Client: Which surface of the target does this antibody Fv cover?

Consultant: It covers several helical stretches and a short loop of a DUF1858 domain-containing protein from Bacillota, where hydrophobic side chains lie among polar and charged ones. Every structure and outcome we discuss is a computed prediction, and none comes from an assay.

Client: The target sequence is: MDQIIIASNTSVYELVNKYPQILEIMVDLGFKDIVKPGILQTMGKVMTLEKGAKMKKIAWEEIVNKFEAKGFSIV

The starting design is: VH: EVQLVESGAEVKKPGSSVKVSCMASGGTFSKYTFSWVRQAPGQGLEWMGGILVRYGAKNYAQKFQGRVTITADASTSTVYMELSSLRSEDTAVYYCAREAWTLGGGSIQGAMDVWGQGTTVTVSS VL: QSALTQPASLSGSPGQSITISCSGSSSDLGDDNYVSWYQQHPGKAPKLIIYDVSKRPSGVSDRLSGSKSGTTASLTISGLQAEDEADYYCSSLTKLGKYVFGGGTKLTVL

How do they meet?

Consultant: Numbering runs sequentially along each chain, and binder residues are marked VH or VL. VH CDR2 lies over target Leu23, Glu24, Val35 and Pro37, while VH CDR3 reaches target Tyr13, Leu23, Leu40 and Gln41. VL covers target Gly38, Gln41, Thr42 and Lys45. Each round is compared with the baseline, the best design so far.

Client: What happens with VH Leu103 to Asp?

Consultant: It is expected to reduce affinity. This CDR3 leucine rests against target Leu23, and the variant has no reliable pose. A carboxylate is probably a poor partner for that hydrocarbon side chain.

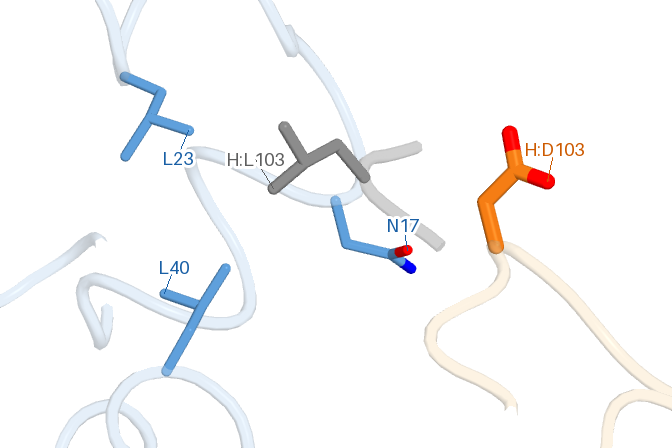
VH Leu103 to Asp is overlaid on the earlier pose, with the old side chain gray, the new one orange, and target Asn17, Leu23 and Leu40 blue. Here and below, any dashes link polar atoms that lie close in one sampled model; the text goes by what most predictions agree on, which may be fewer bonds.

Client: And VH Thr33 to Met with VL Gly97 to Tyr?

Consultant: The pair is predicted to be harmful. VH Thr33 sits against target Pro37, and VL Gly97 grazes target Pro37, Gly38, Ile39 and Thr42. The variant cannot be placed with confidence. Either larger side chain might crowd the target loop.

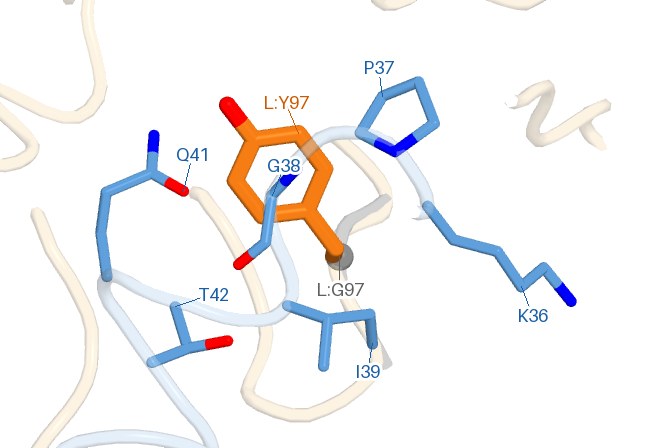
VL Gly97 to Tyr is overlaid on the earlier pose near target Lys36 through Ile39, Gln41 and Thr42.

Client: What about VH Ala57 to Ile with VH Lys58 to Ile?

Consultant: That variant is less likely to bind, by the model. In CDR2, VH Ala57 touches target Val35, while VH Lys58 only brushes target Lys36 and Pro37. The new pose is uncertain. Isoleucine may be too bulky for the alanine's place, but the two effects cannot be separated.

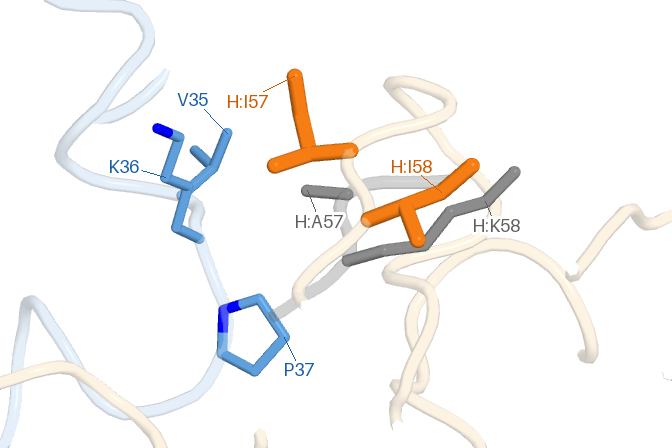
VH Ala57 to Ile and VH Lys58 to Ile appear with target Val35, Lys36 and Pro37.

Client: How does VH Ala57 to Lys with VL Thr94 to His fare?

Consultant: It is predicted to bind more weakly, so the starting design remains the baseline. A long, charged side chain replaces the methyl beside target Val35, which may fit badly. VL Thr94 scarcely reaches target Thr42, but without a dependable pose the histidine cannot be cleared.

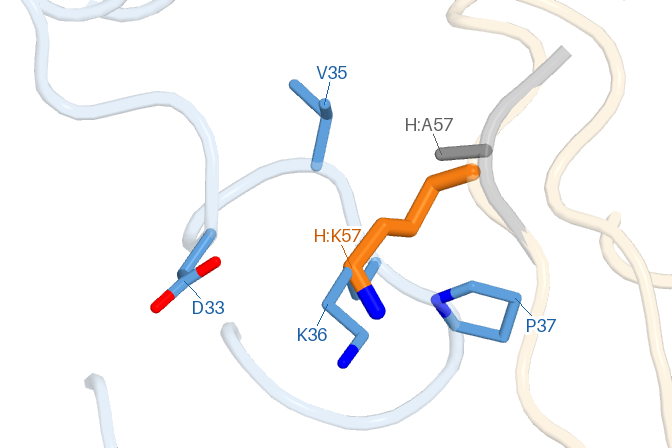
VH Ala57 to Lys is overlaid on the earlier pose near target Asp33, Val35, Lys36 and Pro37.

Client: And VH Thr102 to Ile with VL Leu96 to Phe?

Consultant: Together they are expected to enhance affinity, and both enter the baseline. VH Thr102 has no steady partner, whereas isoleucine lies against target Tyr13, Asn17 and Leu40. VL Leu96 skims target Ile39, whereas phenylalanine meets target Met43. Nearby, VL Tyr34 gains packing against target Lys45, and VH Trp101 loses it against target Tyr13. The CDR3 loops plausibly bury more hydrophobic surface, though neither mutation can be credited alone.

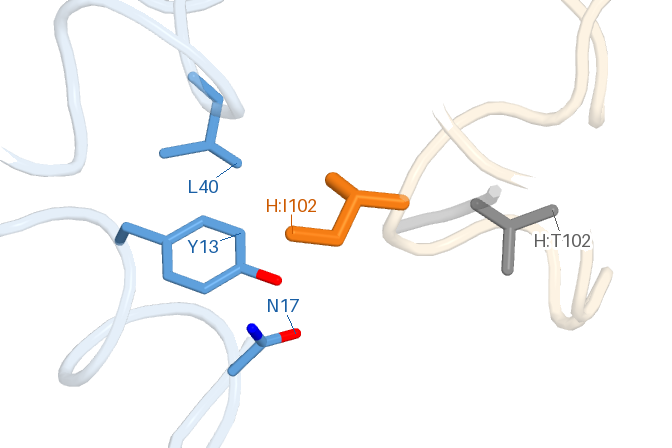
VH Thr102 to Ile appears with target Tyr13, Asn17 and Leu40.

Client: What does VH Tyr55 to Trp do?

Consultant: The mutation is predicted to be deleterious, and the baseline stands. The tyrosine contacts target Leu23, Glu24 and Val35 and hydrogen-bonds to that glutamate. Tryptophan adds target Val27 but loses Glu24, and VH Leu103 comes off target Leu23. Those losses seem to outweigh the larger ring's reach.

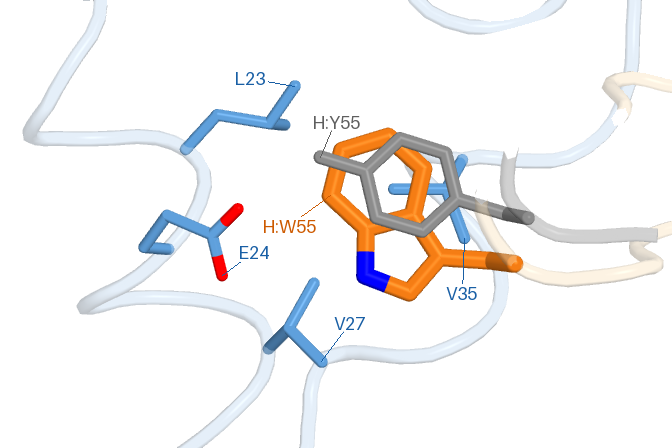
VH Tyr55 to Trp appears with target Leu23, Glu24, Val27 and Val35.

Client: And VH Tyr55 to Trp with VH Lys58 to Glu?

Consultant: This combination is predicted to bind more tightly and becomes the baseline. Tryptophan now spans target Leu23, Glu24, Val27 and Val35, without the tyrosine's hydrogen bond. VH Ile102 loses target Asn17, and VH Leu103 loses target Leu23. Comparison with the previous round shows that the VH Lys58 mutation makes the difference when tryptophan is present. Yet glutamate, like lysine, hardly touches target Lys36 and Pro37. Removing a positive charge near target Lys36 is one possible explanation.

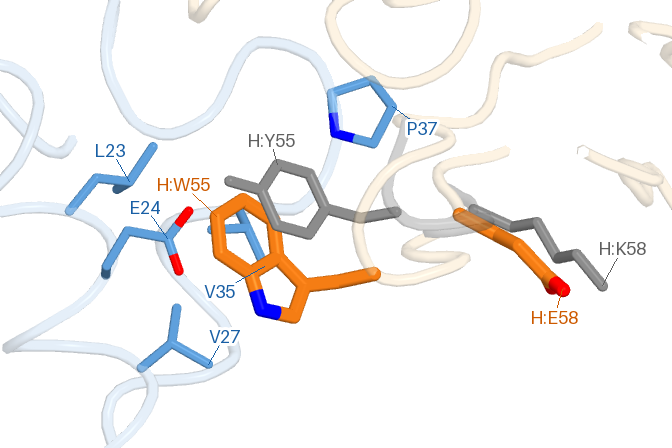
VH Tyr55 to Trp and VH Lys58 to Glu appear with target Leu23, Glu24, Val27, Val35 and Pro37.

Client: What about VL Leu93 to Thr?

Consultant: It is expected to reduce affinity sharply. This CDR3 leucine lies across target Gly38, Gln41 and Thr42, and no convincing pose emerges with threonine. The shorter, more polar side chain probably leaves that space unfilled.

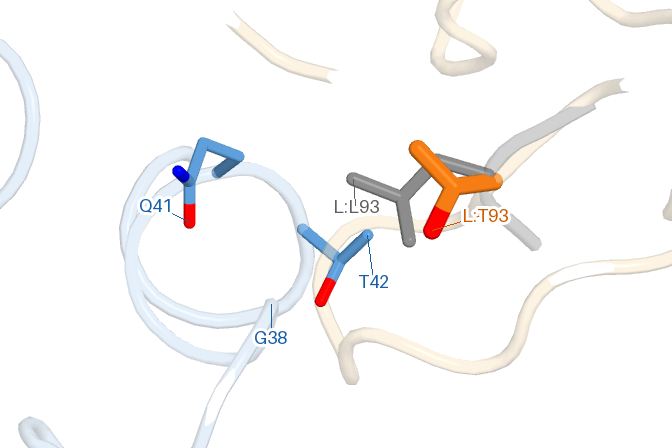
VL Leu93 to Thr is overlaid on the earlier pose near target Gly38, Gln41 and Thr42.

Client: How does VL Tyr34 to Phe fare?

Consultant: It is predicted to be beneficial and joins the baseline. By this round, the CDR1 tyrosine hydrogen-bonds to target Tyr13 and Lys45 and leans on target Gln41 and Lys45. Phenylalanine keeps the packing and gives up the bonds. The contacts alone do not explain a gain, though the hydroxyl may cost more to strip of water than its bonds repay.

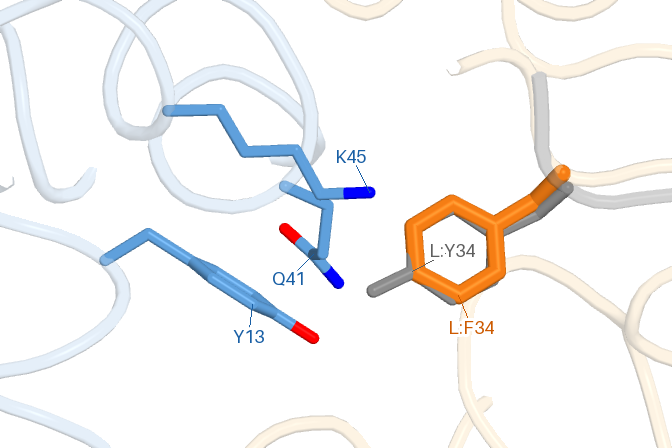
VL Tyr34 to Phe appears with target Tyr13, Gln41 and Lys45.

Client: And VH Asn59 to Ala?

Consultant: By the model, the variant is far less likely to bind. The CDR2 asparagine touches target Pro37 and hydrogen-bonds to its backbone. Alanine's side chain cannot make that bond, and the pose becomes uncertain, suggesting that the amide is an anchor.

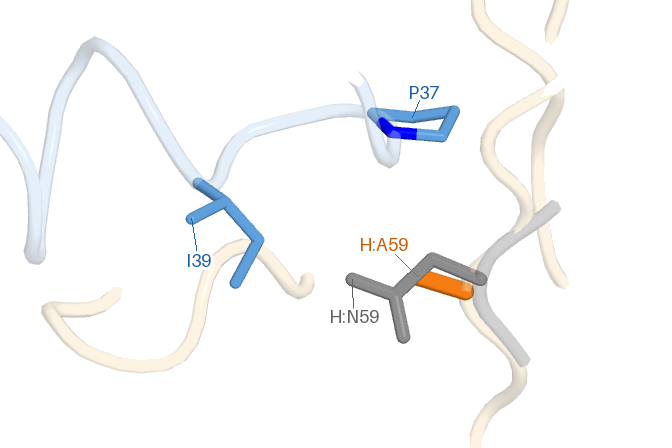
VH Asn59 to Ala is overlaid on the earlier pose near target Pro37 and Ile39.

Client: What about VH Ala57 to Ile with VL Leu93 to Arg?

Consultant: The pair is predicted to be very harmful. The binder adopts a different pose. VH position 57 trades target Val35 and Lys36 for Leu40, while VL position 93 leaves target Gly38, Gln41 and Thr42 to hydrogen-bond with the backbone of target Asn17 and Lys18. Presumably one or both replacements do not fit the original arrangement.

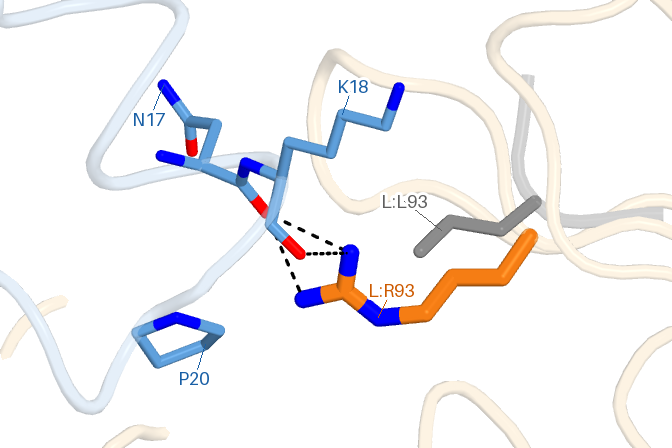
VL Leu93 to Arg appears near target Asn17, Lys18 and Pro20, with the old binder overlaid on the new pose.

Client: What does VH Asn59 to Ser do?

Consultant: That design is predicted to bind more weakly. Serine still touches target Pro37 but lacks the bond to its backbone, and the backbone of VL Gly97 loses its hydrogen bond to target Thr42. Polarity seems insufficient without asparagine's reach.

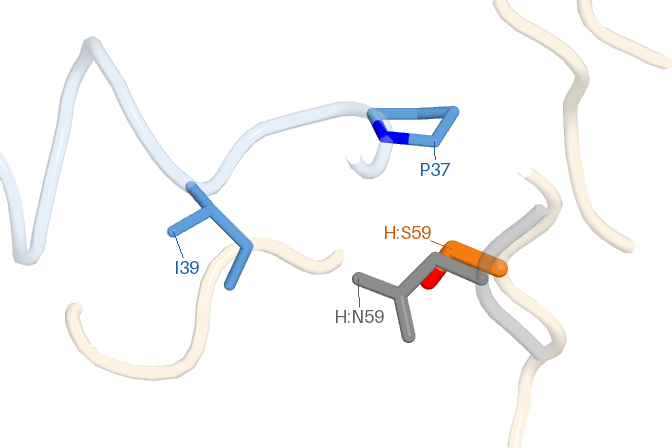
VH Asn59 to Ser appears with target Pro37 and Ile39.

Client: And VH Glu58 to Leu?

Consultant: The mutation is predicted to be neutral, so glutamate stays. Both residues only graze target Lys36 and Pro37. This suggests that the earlier benefit owes more to removing lysine than to adding a negative charge.

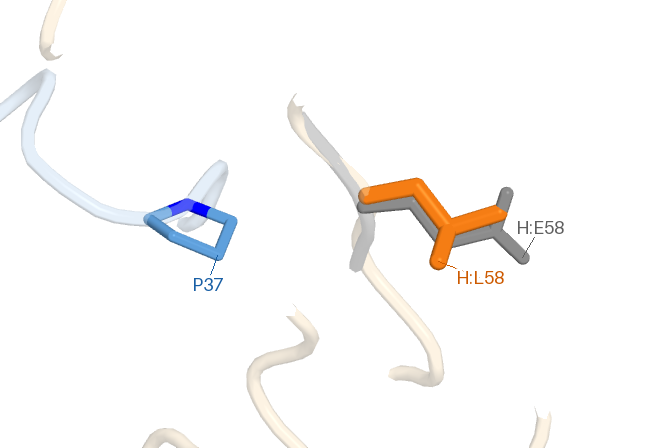
VH Glu58 to Leu appears with target Pro37.

Client: How does VH Leu52 to Asp with VL Leu93 to Ser fare?

Consultant: These mutations are expected to reduce affinity greatly. VH Leu52 covers target Val35 and Pro37, and VL Leu93 covers target Gly38, Gln41 and Thr42. The variant has no trustworthy pose. Smaller, polar replacements probably sacrifice that packing, with each one's share unknown.

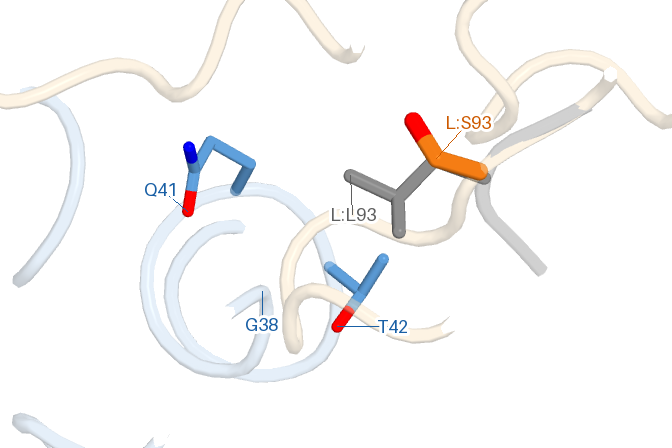
VL Leu93 to Ser is overlaid on the earlier pose near target Gly38, Gln41 and Thr42.

Client: And VL Phe34 to Tyr with VL Gly97 to Leu?

Consultant: They are predicted to be strongly deleterious. VL Phe34 rests on target Gln41 and Lys45, the VL Gly97 backbone hydrogen-bonds to target Thr42, and the variant's placement is unresolved. Restoring tyrosine reverses an earlier gain, and leucine may obstruct the close approach that glycine allows, though its effect is not isolated.

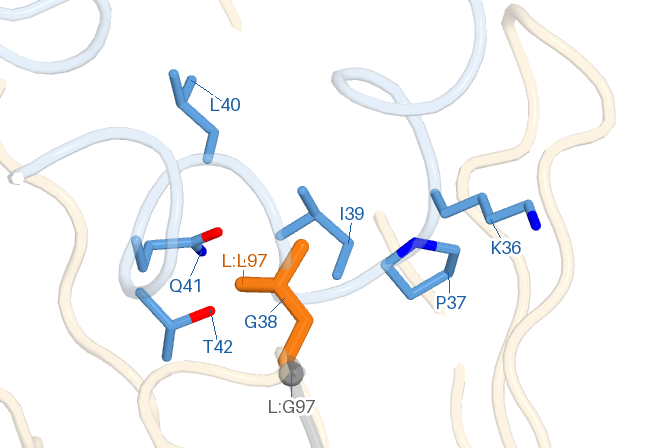
VL Gly97 to Leu is overlaid on the earlier pose near target Lys36 through Thr42.

Client: Which design is best overall?

Consultant: The one carrying VH Tyr55 to Trp, Lys58 to Glu and Thr102 to Ile, plus VL Tyr34 to Phe and Leu96 to Phe. It is predicted to bind far more tightly than the start, with a confidently modelled interface. Its sequence is: VH: EVQLVESGAEVKKPGSSVKVSCMASGGTFSKYTFSWVRQAPGQGLEWMGGILVRWGAENYAQKFQGRVTITADASTSTVYMELSSLRSEDTAVYYCAREAWILGGGSIQGAMDVWGQGTTVTVSS VL: QSALTQPASLSGSPGQSITISCSGSSSDLGDDNFVSWYQQHPGKAPKLIIYDVSKRPSGVSDRLSGSKSGTTASLTISGLQAEDEADYYCSSLTKFGKYVFGGGTKLTVL

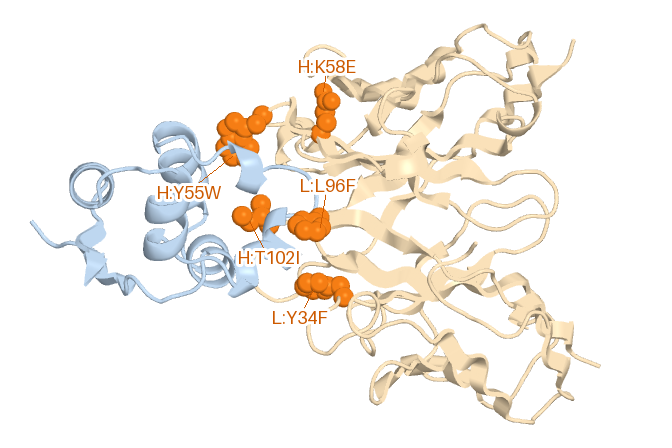
The whole final complex shows the target pale blue, the binder pale orange, and side chains that differ from the start as orange spheres.

Client: So what does this target want from a binder?

Consultant: The predictions favor hydrophobic packing around well-placed hydrogen bonds. In VH, that means Leu52 over target Val35 and Pro37, and the Asn59 amide on the target Pro37 backbone. VH Trp55 suits the patch around target Leu23 and Val27 when glutamate or leucine replaces VH Lys58. In VL, they favor Leu93 across target Gly38, Gln41 and Thr42, and the plain ring of Phe34 against target Gln41 and Lys45.

Nonpolar VH Ile102 and VL Phe96, favored as a pair, end up on target Val16 and Met43 respectively. Polar support includes VH Arg54 in a salt bridge with target Glu24 and VH Gln109 hydrogen-bonded to target Tyr13.

The predictions argue against shortening VH Asn59 or putting polar side chains in place of VL Leu93 or VH Leu103. On the weaker evidence of paired mutations, they also discourage charge at VH Leu52 and bulk at VH Thr33, VH Ala57 or VL Gly97, where the binder lies close to the target loop.